# Changing a minibinder against YncA, one residue at a time

The target is the bacterial L-amino acid N-acyltransferase YncA.

Target sequence: MAPSKTALGIRPASLADLPKVMEIVRHTVVGMQEAGNDQWDSNYPLDDRFLTDIENAALYLAISDSGNTLGFITIDEEQADEYASLSWQLAKPLVMHRVAVHPDAKGQGVASFMEKHAVSIARAKAKDSIRVDTHSTNKPMQSFLEQCGYRKIGEMDYHGKDKPYFCYEKPL

Starting binder: KLTPDETLEKVFPVLDVAAKEIKKKYSDPVEIDKEGRKLLKAARKLFEALGYTPDEIRYMSFAVVKFLLEKLK

A model of the two together, with the target as the first chain:
């Protein structure tokens, strides 16, 4: 028996979920700032971006068996304009955006669980790859992506940040 | 041109009628949320067509979300 492992579920977010999503964002921004991770701050991502993700049924929540929201991920086909100049190997991507795990839920496989859901959606839609970007200072996300089979394709200047974003591709 | 709040005052009665029709037609929270998202999208398109700034549209959009969440619960 493995009683310490939380059973995980995933579902699309509703409009009513937005306050919980923003609660996770606020905690995540604090942790990022303390760790020198410059990806998220008080100017991005704002609640309006998540509202758009919810409107499009693109935001997913990772949920514990007790109903707690442990993390979220946006999964869609939207690509930053800057992606056009990179040397992607595959042409039919799904894209992951705005991934976060609640600080209190780290170490429980939540990020891996959400990434597997993105893979499932990509396969169901006959996509050949998944694309994602993360800020060069976001070392935990970089390591996570490499562990999941993502390869760094290139870099881009994005969101007006001083340092580049790293762009990754996973063949399916 | 009306202020954001003046426009919301005109939009809310229309949303109230629409929300009542949604709740009359559906009991499944998933379908109710889907219909609420359609109303929000329509309202945001209206605000864009009326020429409000991005900051105004953000303000107005969240006012609509709060209204819809109350009416559709």
């Amino acid at each position: 028996m493995a009683p310490s492992k939380t059973a995980l579920g995933i579902r699309p977010a509703s409009l009513a979920d937005l306050p919980k999503v923003m609660e996770i964002v606020r905690h995540t921004v604090v942790g990022m700032q303390e760790a020198g991770n410059d990806q998220w701050d008080s100017n991005y991502p704002l609640d309006d971006r998540f509202l758009t993700d919810i409107e499009n049924a693109a935001l997913y929540l990772a949920i514990s068996d007790s109903g707690n929201t442990l993390g979220f991920i946006t999964i869609d086909e939207e690509q930053a304009d800057e992606y056009a100049s990179l040397s992607w190997q595959l042409a039919k991507p799904l894209v992951m955006h705005r991934v976060a795990v609640h600080p209190d839920a780290k170490g429980q496989g939540v990020a891996s669980f959400m990434e597997k859901h993105a893979v499932s959606i990509a396969r169901a839609k006959a996509k050949d790859s998944i694309r994602v970007d993360t800020h060069s200072t976001n070392k935990p996300m970089q390591s996570f992506l490499e562990q999941c089979g993502y390869r760094k394709i290139g870099e881009m200047d994005y969101h007006g940040k001083d340092k580049p974003y790293f762009c990754y591709e996973k063949p399916l | 041109k009306l202020t954001p709040d003046e426009t919301l005052e005109k939009v809310f009665p229309v949303l109230d009628v629409a929300a009542k029709e949604i709740k009359k037609k559906y009991s499944d929270p998933v379908e109710i949320d889907k219909e609420g998202r359609k109303l929000l999208k329509a309202a945001r398109k209206l605000f864009e067509a009326l020429g409000y700034t991005p900051d105004e549209i953000r303000y107005m959009s969240f006012a609509v979300v709060k209204f819809l969440l109350e009416k559709l619960k």

Nothing here is measured; every structure and every effect on binding is a prediction.

## 1. L40K

With L40K in place, predicted binding falls sharply from that of the starting design, our first reference. Binder L40, in helix 2, rests against target L51 and E55, whereas the lysine mutant has no reliable pose. A charge is probably a poor substitute for a nonpolar side chain beside the target's leucine.

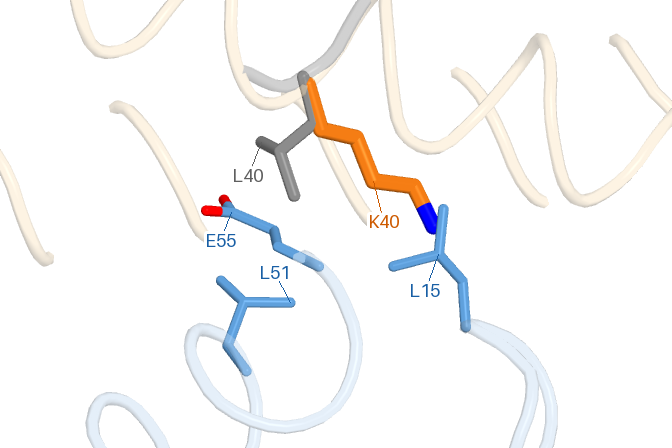
L40K laid onto the earlier design's pose, with the old side chain gray, the new one orange and target L15, L51 and E55 blue. Each close-up shows one of several predicted models, with close polar atoms joined by dashes; the text goes by what most predictions agree on, which may be fewer bonds.

## 2. R58F

Relative to the reference, R58F is predicted to bind worse. Binder R58, in helix 3, forms a salt bridge with target D47 and lies against D48. The mutant cannot be placed with confidence, but phenylalanine has no charge to offer these acids, which may explain the loss.

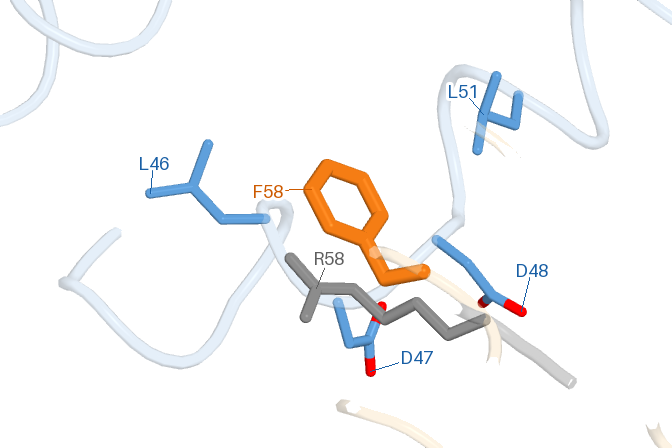
R58F beside target L46, D47, D48 and L51.

## 3. K41R

K41R is worth a look, because it leaves predicted binding about where it is. Binder K41, in helix 2, only grazes target E55 and N56. Arginine leans on E55 and hydrogen bonds to its backbone and to N56. The extra contacts bring no clear benefit, so the reference keeps lysine.

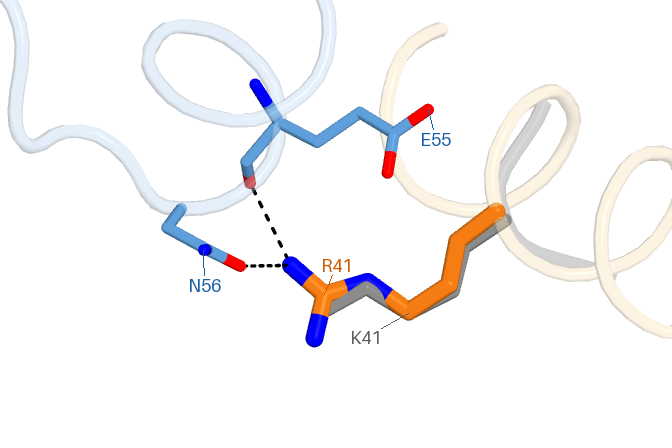
K41R beside target E55 and N56.

## 4. D33Q

With D33Q in place, computed binding drops steeply. Binder D33, in helix 2, touches target S14 and hydrogen bonds to the backbone of L15. Glutamine yields no trustworthy pose. It is longer and neutral, so the backbone bond may depend on aspartate's reach, its charge or both.

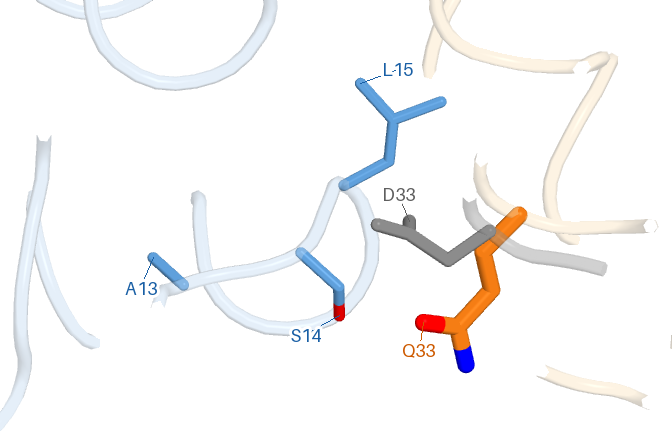
D33Q with target A13, S14 and L15.

## 5. R58H

Relative to the reference, R58H is expected to bind worse. The binder gives up the arginine that pairs with target D47, and its placement becomes uncertain. Histidine is shorter and mostly uncharged at neutral pH, so it probably shares phenylalanine's problem.

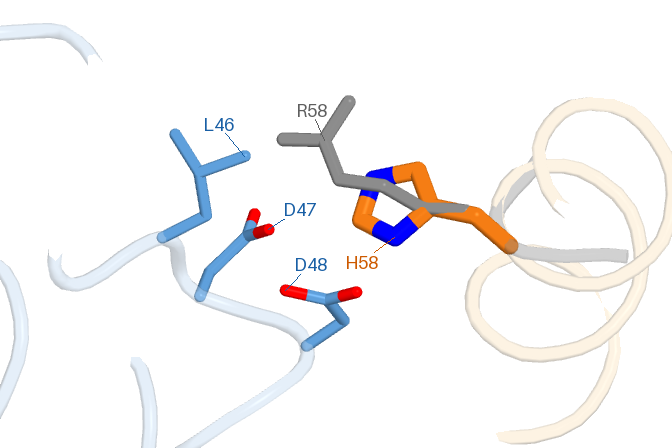
R58H with target L46, D47 and D48.

## 6. R58K

R58K deserves a look, because it hardly moves predicted binding. Lysine keeps the salt bridge with target D47, though it loses arginine's contact with D48. Set beside phenylalanine and histidine, this suggests that positive charge is the main requirement. The reference retains arginine.

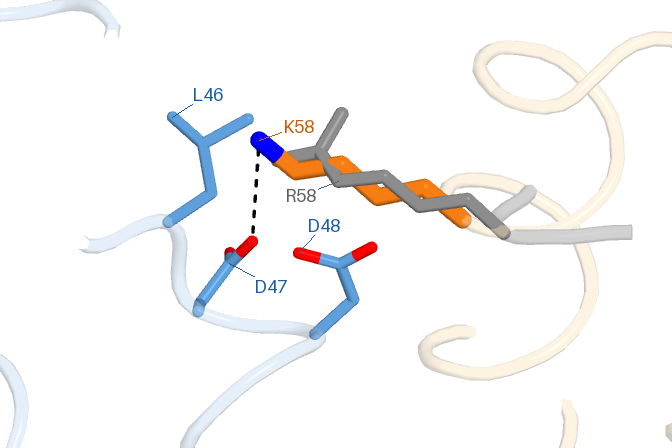
R58K with target L46, D47 and D48.

## 7. S61R

With S61R in place, predicted binding rises sharply. Binder S61, in helix 3, scarcely reaches target L51. Arginine lies against that leucine, hydrogen bonds to target T52 and the backbone of D48, and forms a salt bridge with E55.

Binder R44 loses its own hydrogen bond to target T52, apparently a small price for a long, charged side chain that spans two turns of the target's helix. This mutant becomes the reference.

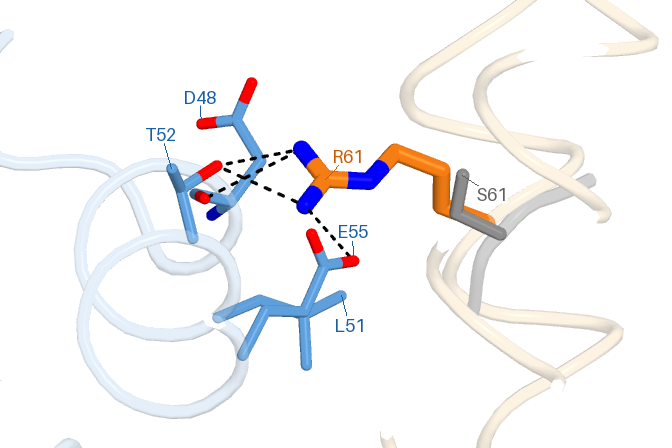
S61R among target D48, L51, T52 and E55.

## 8. F62I

Relative to the reference, F62I is predicted to bind better. Binder F62, in helix 3, contacts target L18, D47, D48 and L51, while isoleucine contacts only D47. Elsewhere, binder R58 now reaches target L46, and binder V65 reaches target L15. Removing the bulky ring may let the helix settle more comfortably. The change joins S61R in the reference.

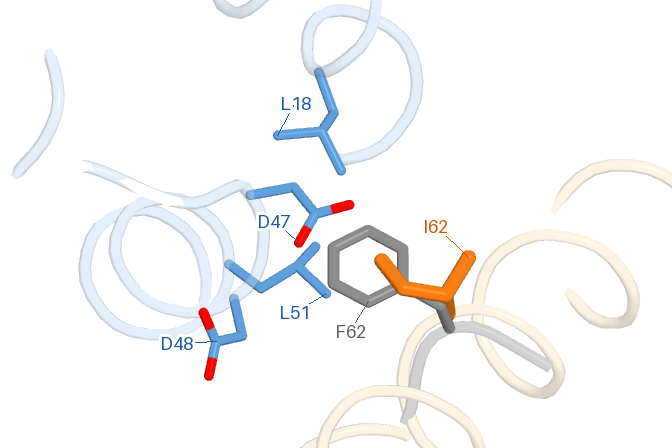
F62I among target L18, D47, D48 and L51.

## 9. R44Q

R44Q is worth noting, because it impairs modelled binding. In the current reference, R44 in binder helix 2 forms a salt bridge with target E55, which the shorter, neutral glutamine merely brushes. That charge pair seems useful even with binder R61 engaging the same glutamate.

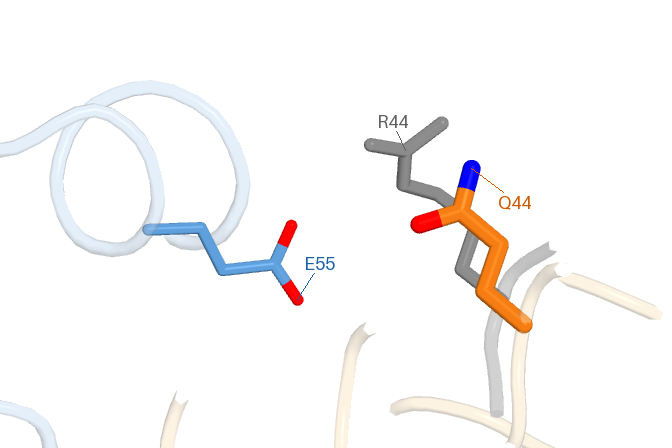
R44Q next to target E55.

## 10. L40K

With L40K in place, this time on the updated reference, predicted binding again falls steeply. Binder L40 sits against target E55 here, and the mutant once more lacks a dependable pose. A nearby acid might seem to invite lysine, but both attempts suggest that the position needs nonpolar packing.

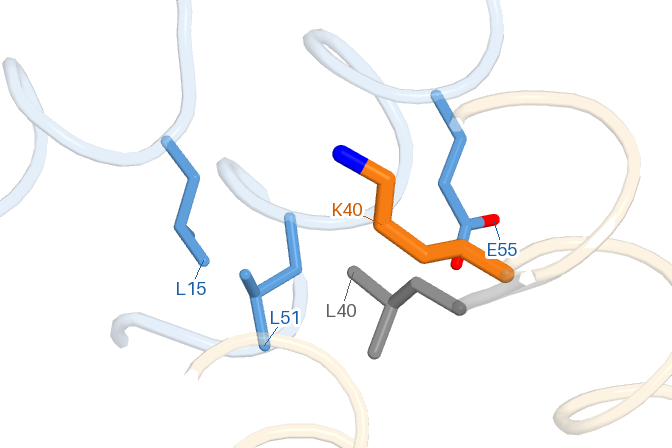
L40K near target L15, L51 and E55.

## 11. R61V

Relative to the reference, R61V is expected to bind worse. Valine makes only glancing contact with target L51 and drops arginine's bonds to D48, T52 and E55. Binder R44 recovers its hydrogen bond to target T52, while binder V65 parts from target L15. The missing polar network is the likeliest cause.

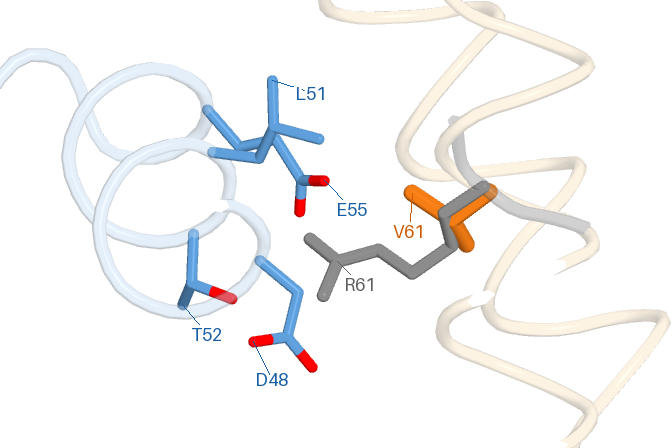
R61V among target D48, L51, T52 and E55.

## 12. R37Y

R37Y merits a look, because it severely impairs predicted binding. Binder R37, in helix 2, lies across target L15, I54 and E55. Tyrosine keeps the first two contacts, exchanges E55 for S14 and hydrogen bonds to the backbone of target A13.

Although binder L40 gains contact with target L15, binder V65 loses it, and binder D33 loses both its contact with target S14 and its bond to the L15 backbone. The ring may be displacing that aspartate, whose importance D33Q already suggests.

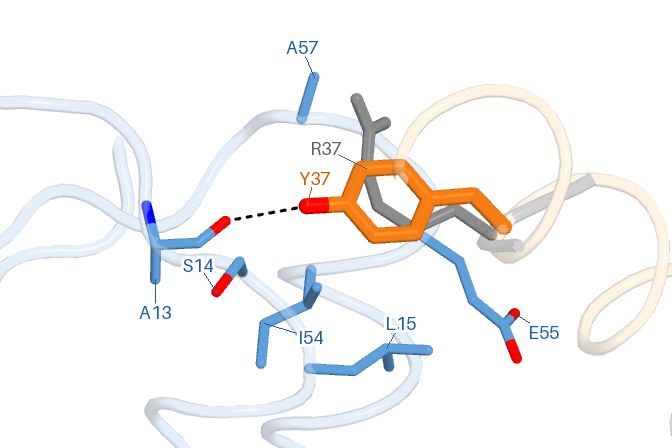
R37Y with target A13, S14, L15, I54, E55 and A57.

## 13. R61M

With R61M in place, computed binding falls. Methionine only skims target D48, L51 and E55. Binder R44 picks up a salt bridge with target D48 and a hydrogen bond to T52, and binder L40 reaches target L15, but these do not make up the difference. Taken with valine, this suggests that length is not enough without arginine's charged, hydrogen-bonding tip.

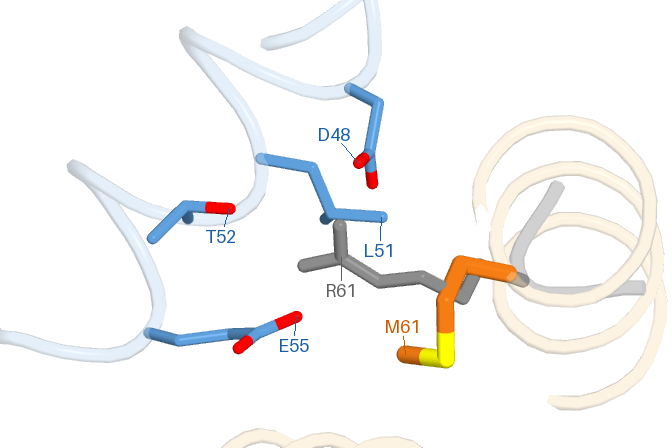
R61M among target D48, L51, T52 and E55.

## 14. I62K

Relative to the reference, I62K is predicted to bind worse. Lysine preserves the contact with target D47 and even adds a salt bridge to it, while binder V65 loses touch with target L15. The contacts do not fully explain the result. Since binder R58 already pairs with that aspartate, a second positive charge may be redundant or repulsive.

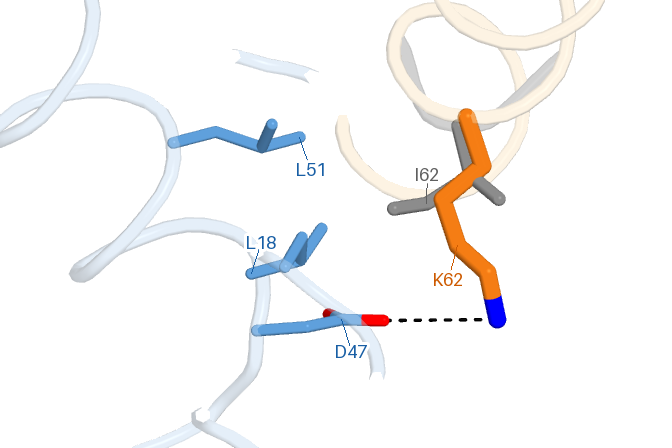
I62K near target L18, D47 and L51.

## 15. R37L

R37L is worth a look, because it weakens predicted binding. Leucine maintains the contacts with target L15 and I54 but no longer meets E55. Arginine probably suits this mixed surface because its stem covers the nonpolar residues while its charge sits near the acid.

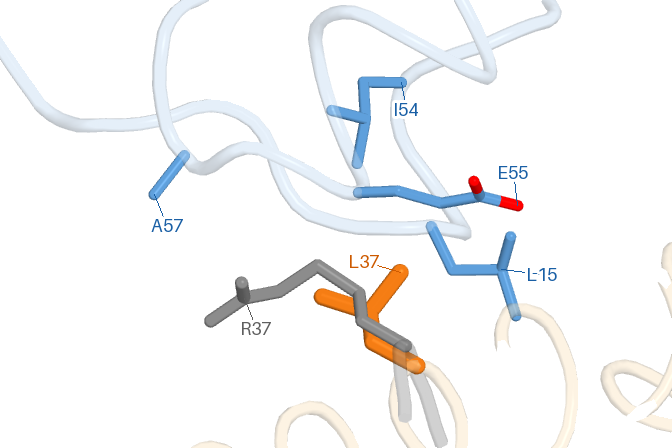
R37L with target L15, I54, E55 and A57.

## 16. V65Y

With V65Y in place, modelled binding rises. Binder V65, in helix 3, touches target L15 and L51. Tyrosine keeps both, extends to target L18 and hydrogen bonds to the backbone of L15, although binder R61 loses its contact with target L51.

The ring plausibly covers this leucine patch more fully, with the hydroxyl securing its edge. The change is carried into the reference.

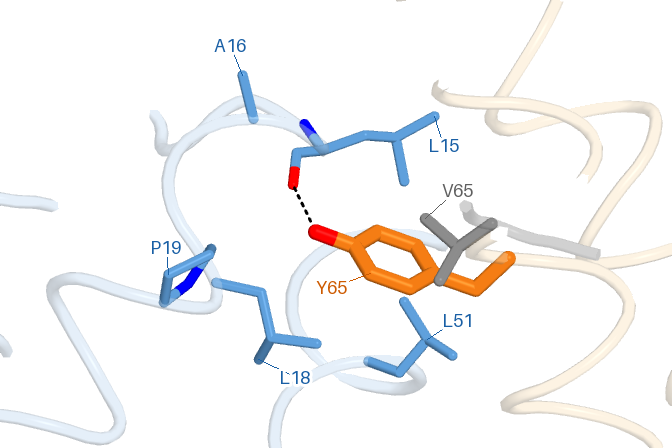
V65Y among target L15, A16, L18, P19 and L51.

## 17. R58F

Relative to this reference, R58F is predicted to bind far worse. Binder R58 now forms salt bridges with both target D47 and D48 and also touches L46. Phenylalanine simply rests against the two acids, and binder L40 loses contact with target L51. Giving up two charge pairs may be why the penalty is larger than before.

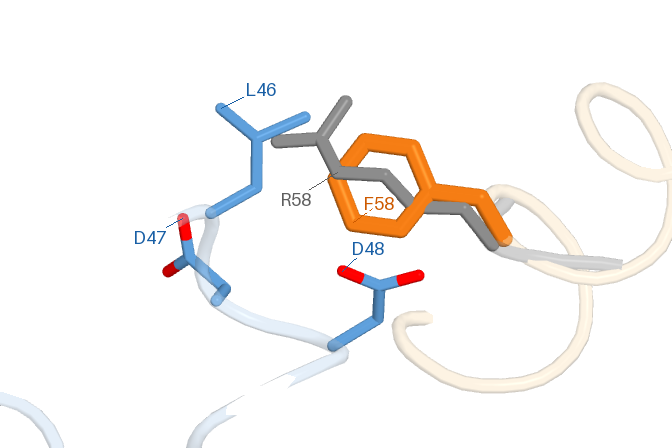
R58F beside target L46, D47 and D48.

## 18. R37N

R37N is worth noting, because it lowers computed binding. Asparagine still contacts target I54 and E55 and adds a hydrogen bond to the I54 backbone, but it loses target L15. Like leucine and tyrosine, it covers only part of arginine's footprint, which probably contributes to all three losses.

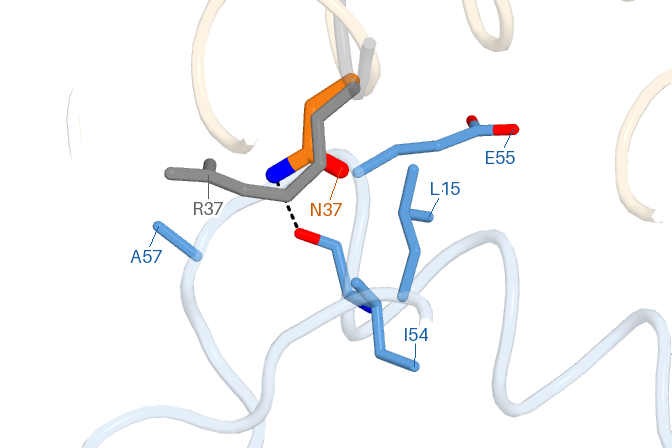
R37N with target L15, I54, E55 and A57.

## The resulting design and what YncA wants

The best design carries S61R, F62I and V65Y. It is predicted to bind far better than the starting design, and its interface is modelled with confidence.

Final binder: KLTPDETLEKVFPVLDVAAKEIKKKYSDPVEIDKEGRKLLKAARKLFEALGYTPDEIRYMRIAVYKFLLEKLK

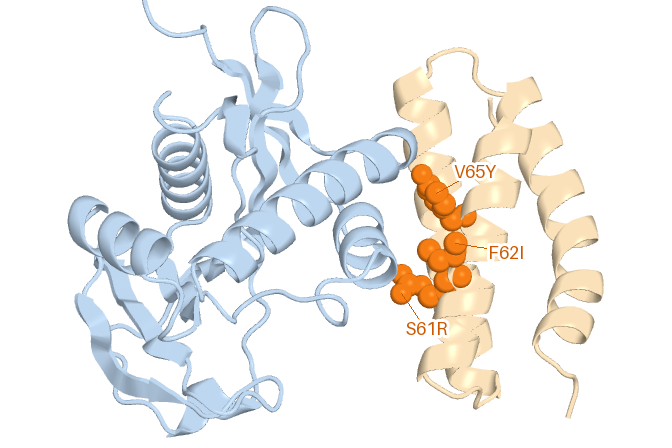
The whole final complex, with the target pale blue, the binder pale orange and the side chains changed by S61R, F62I and V65Y as orange spheres.

Opposite the target's acidic D47, D48 and E55, the predictions favor long, positively charged side chains. That means arginine at binder positions 44 and 61, and a positive charge at 58, where lysine does about as well as arginine in the starting design. They also favor arginine at binder position 37, spanning target L15, I54 and E55.

Around the target's L15, L18 and L51, the predictions favor nonpolar packing supported by hydrogen bonds to the target backbone. The binder supplies these with tyrosine at 65, leucine at 40 and aspartate at 33. Binder L69 also touches target L15 and A16, though no mutant tests it. At binder position 62, isoleucine is preferred over both phenylalanine and lysine.

On the binder, the predictions argue against lysine at 40 or 62, glutamine at 33, and the neutral replacements tried at 37, 44, 58 and 61. A new hydrogen bond or salt bridge is not enough to recommend a change, especially when existing contacts are lost along the way.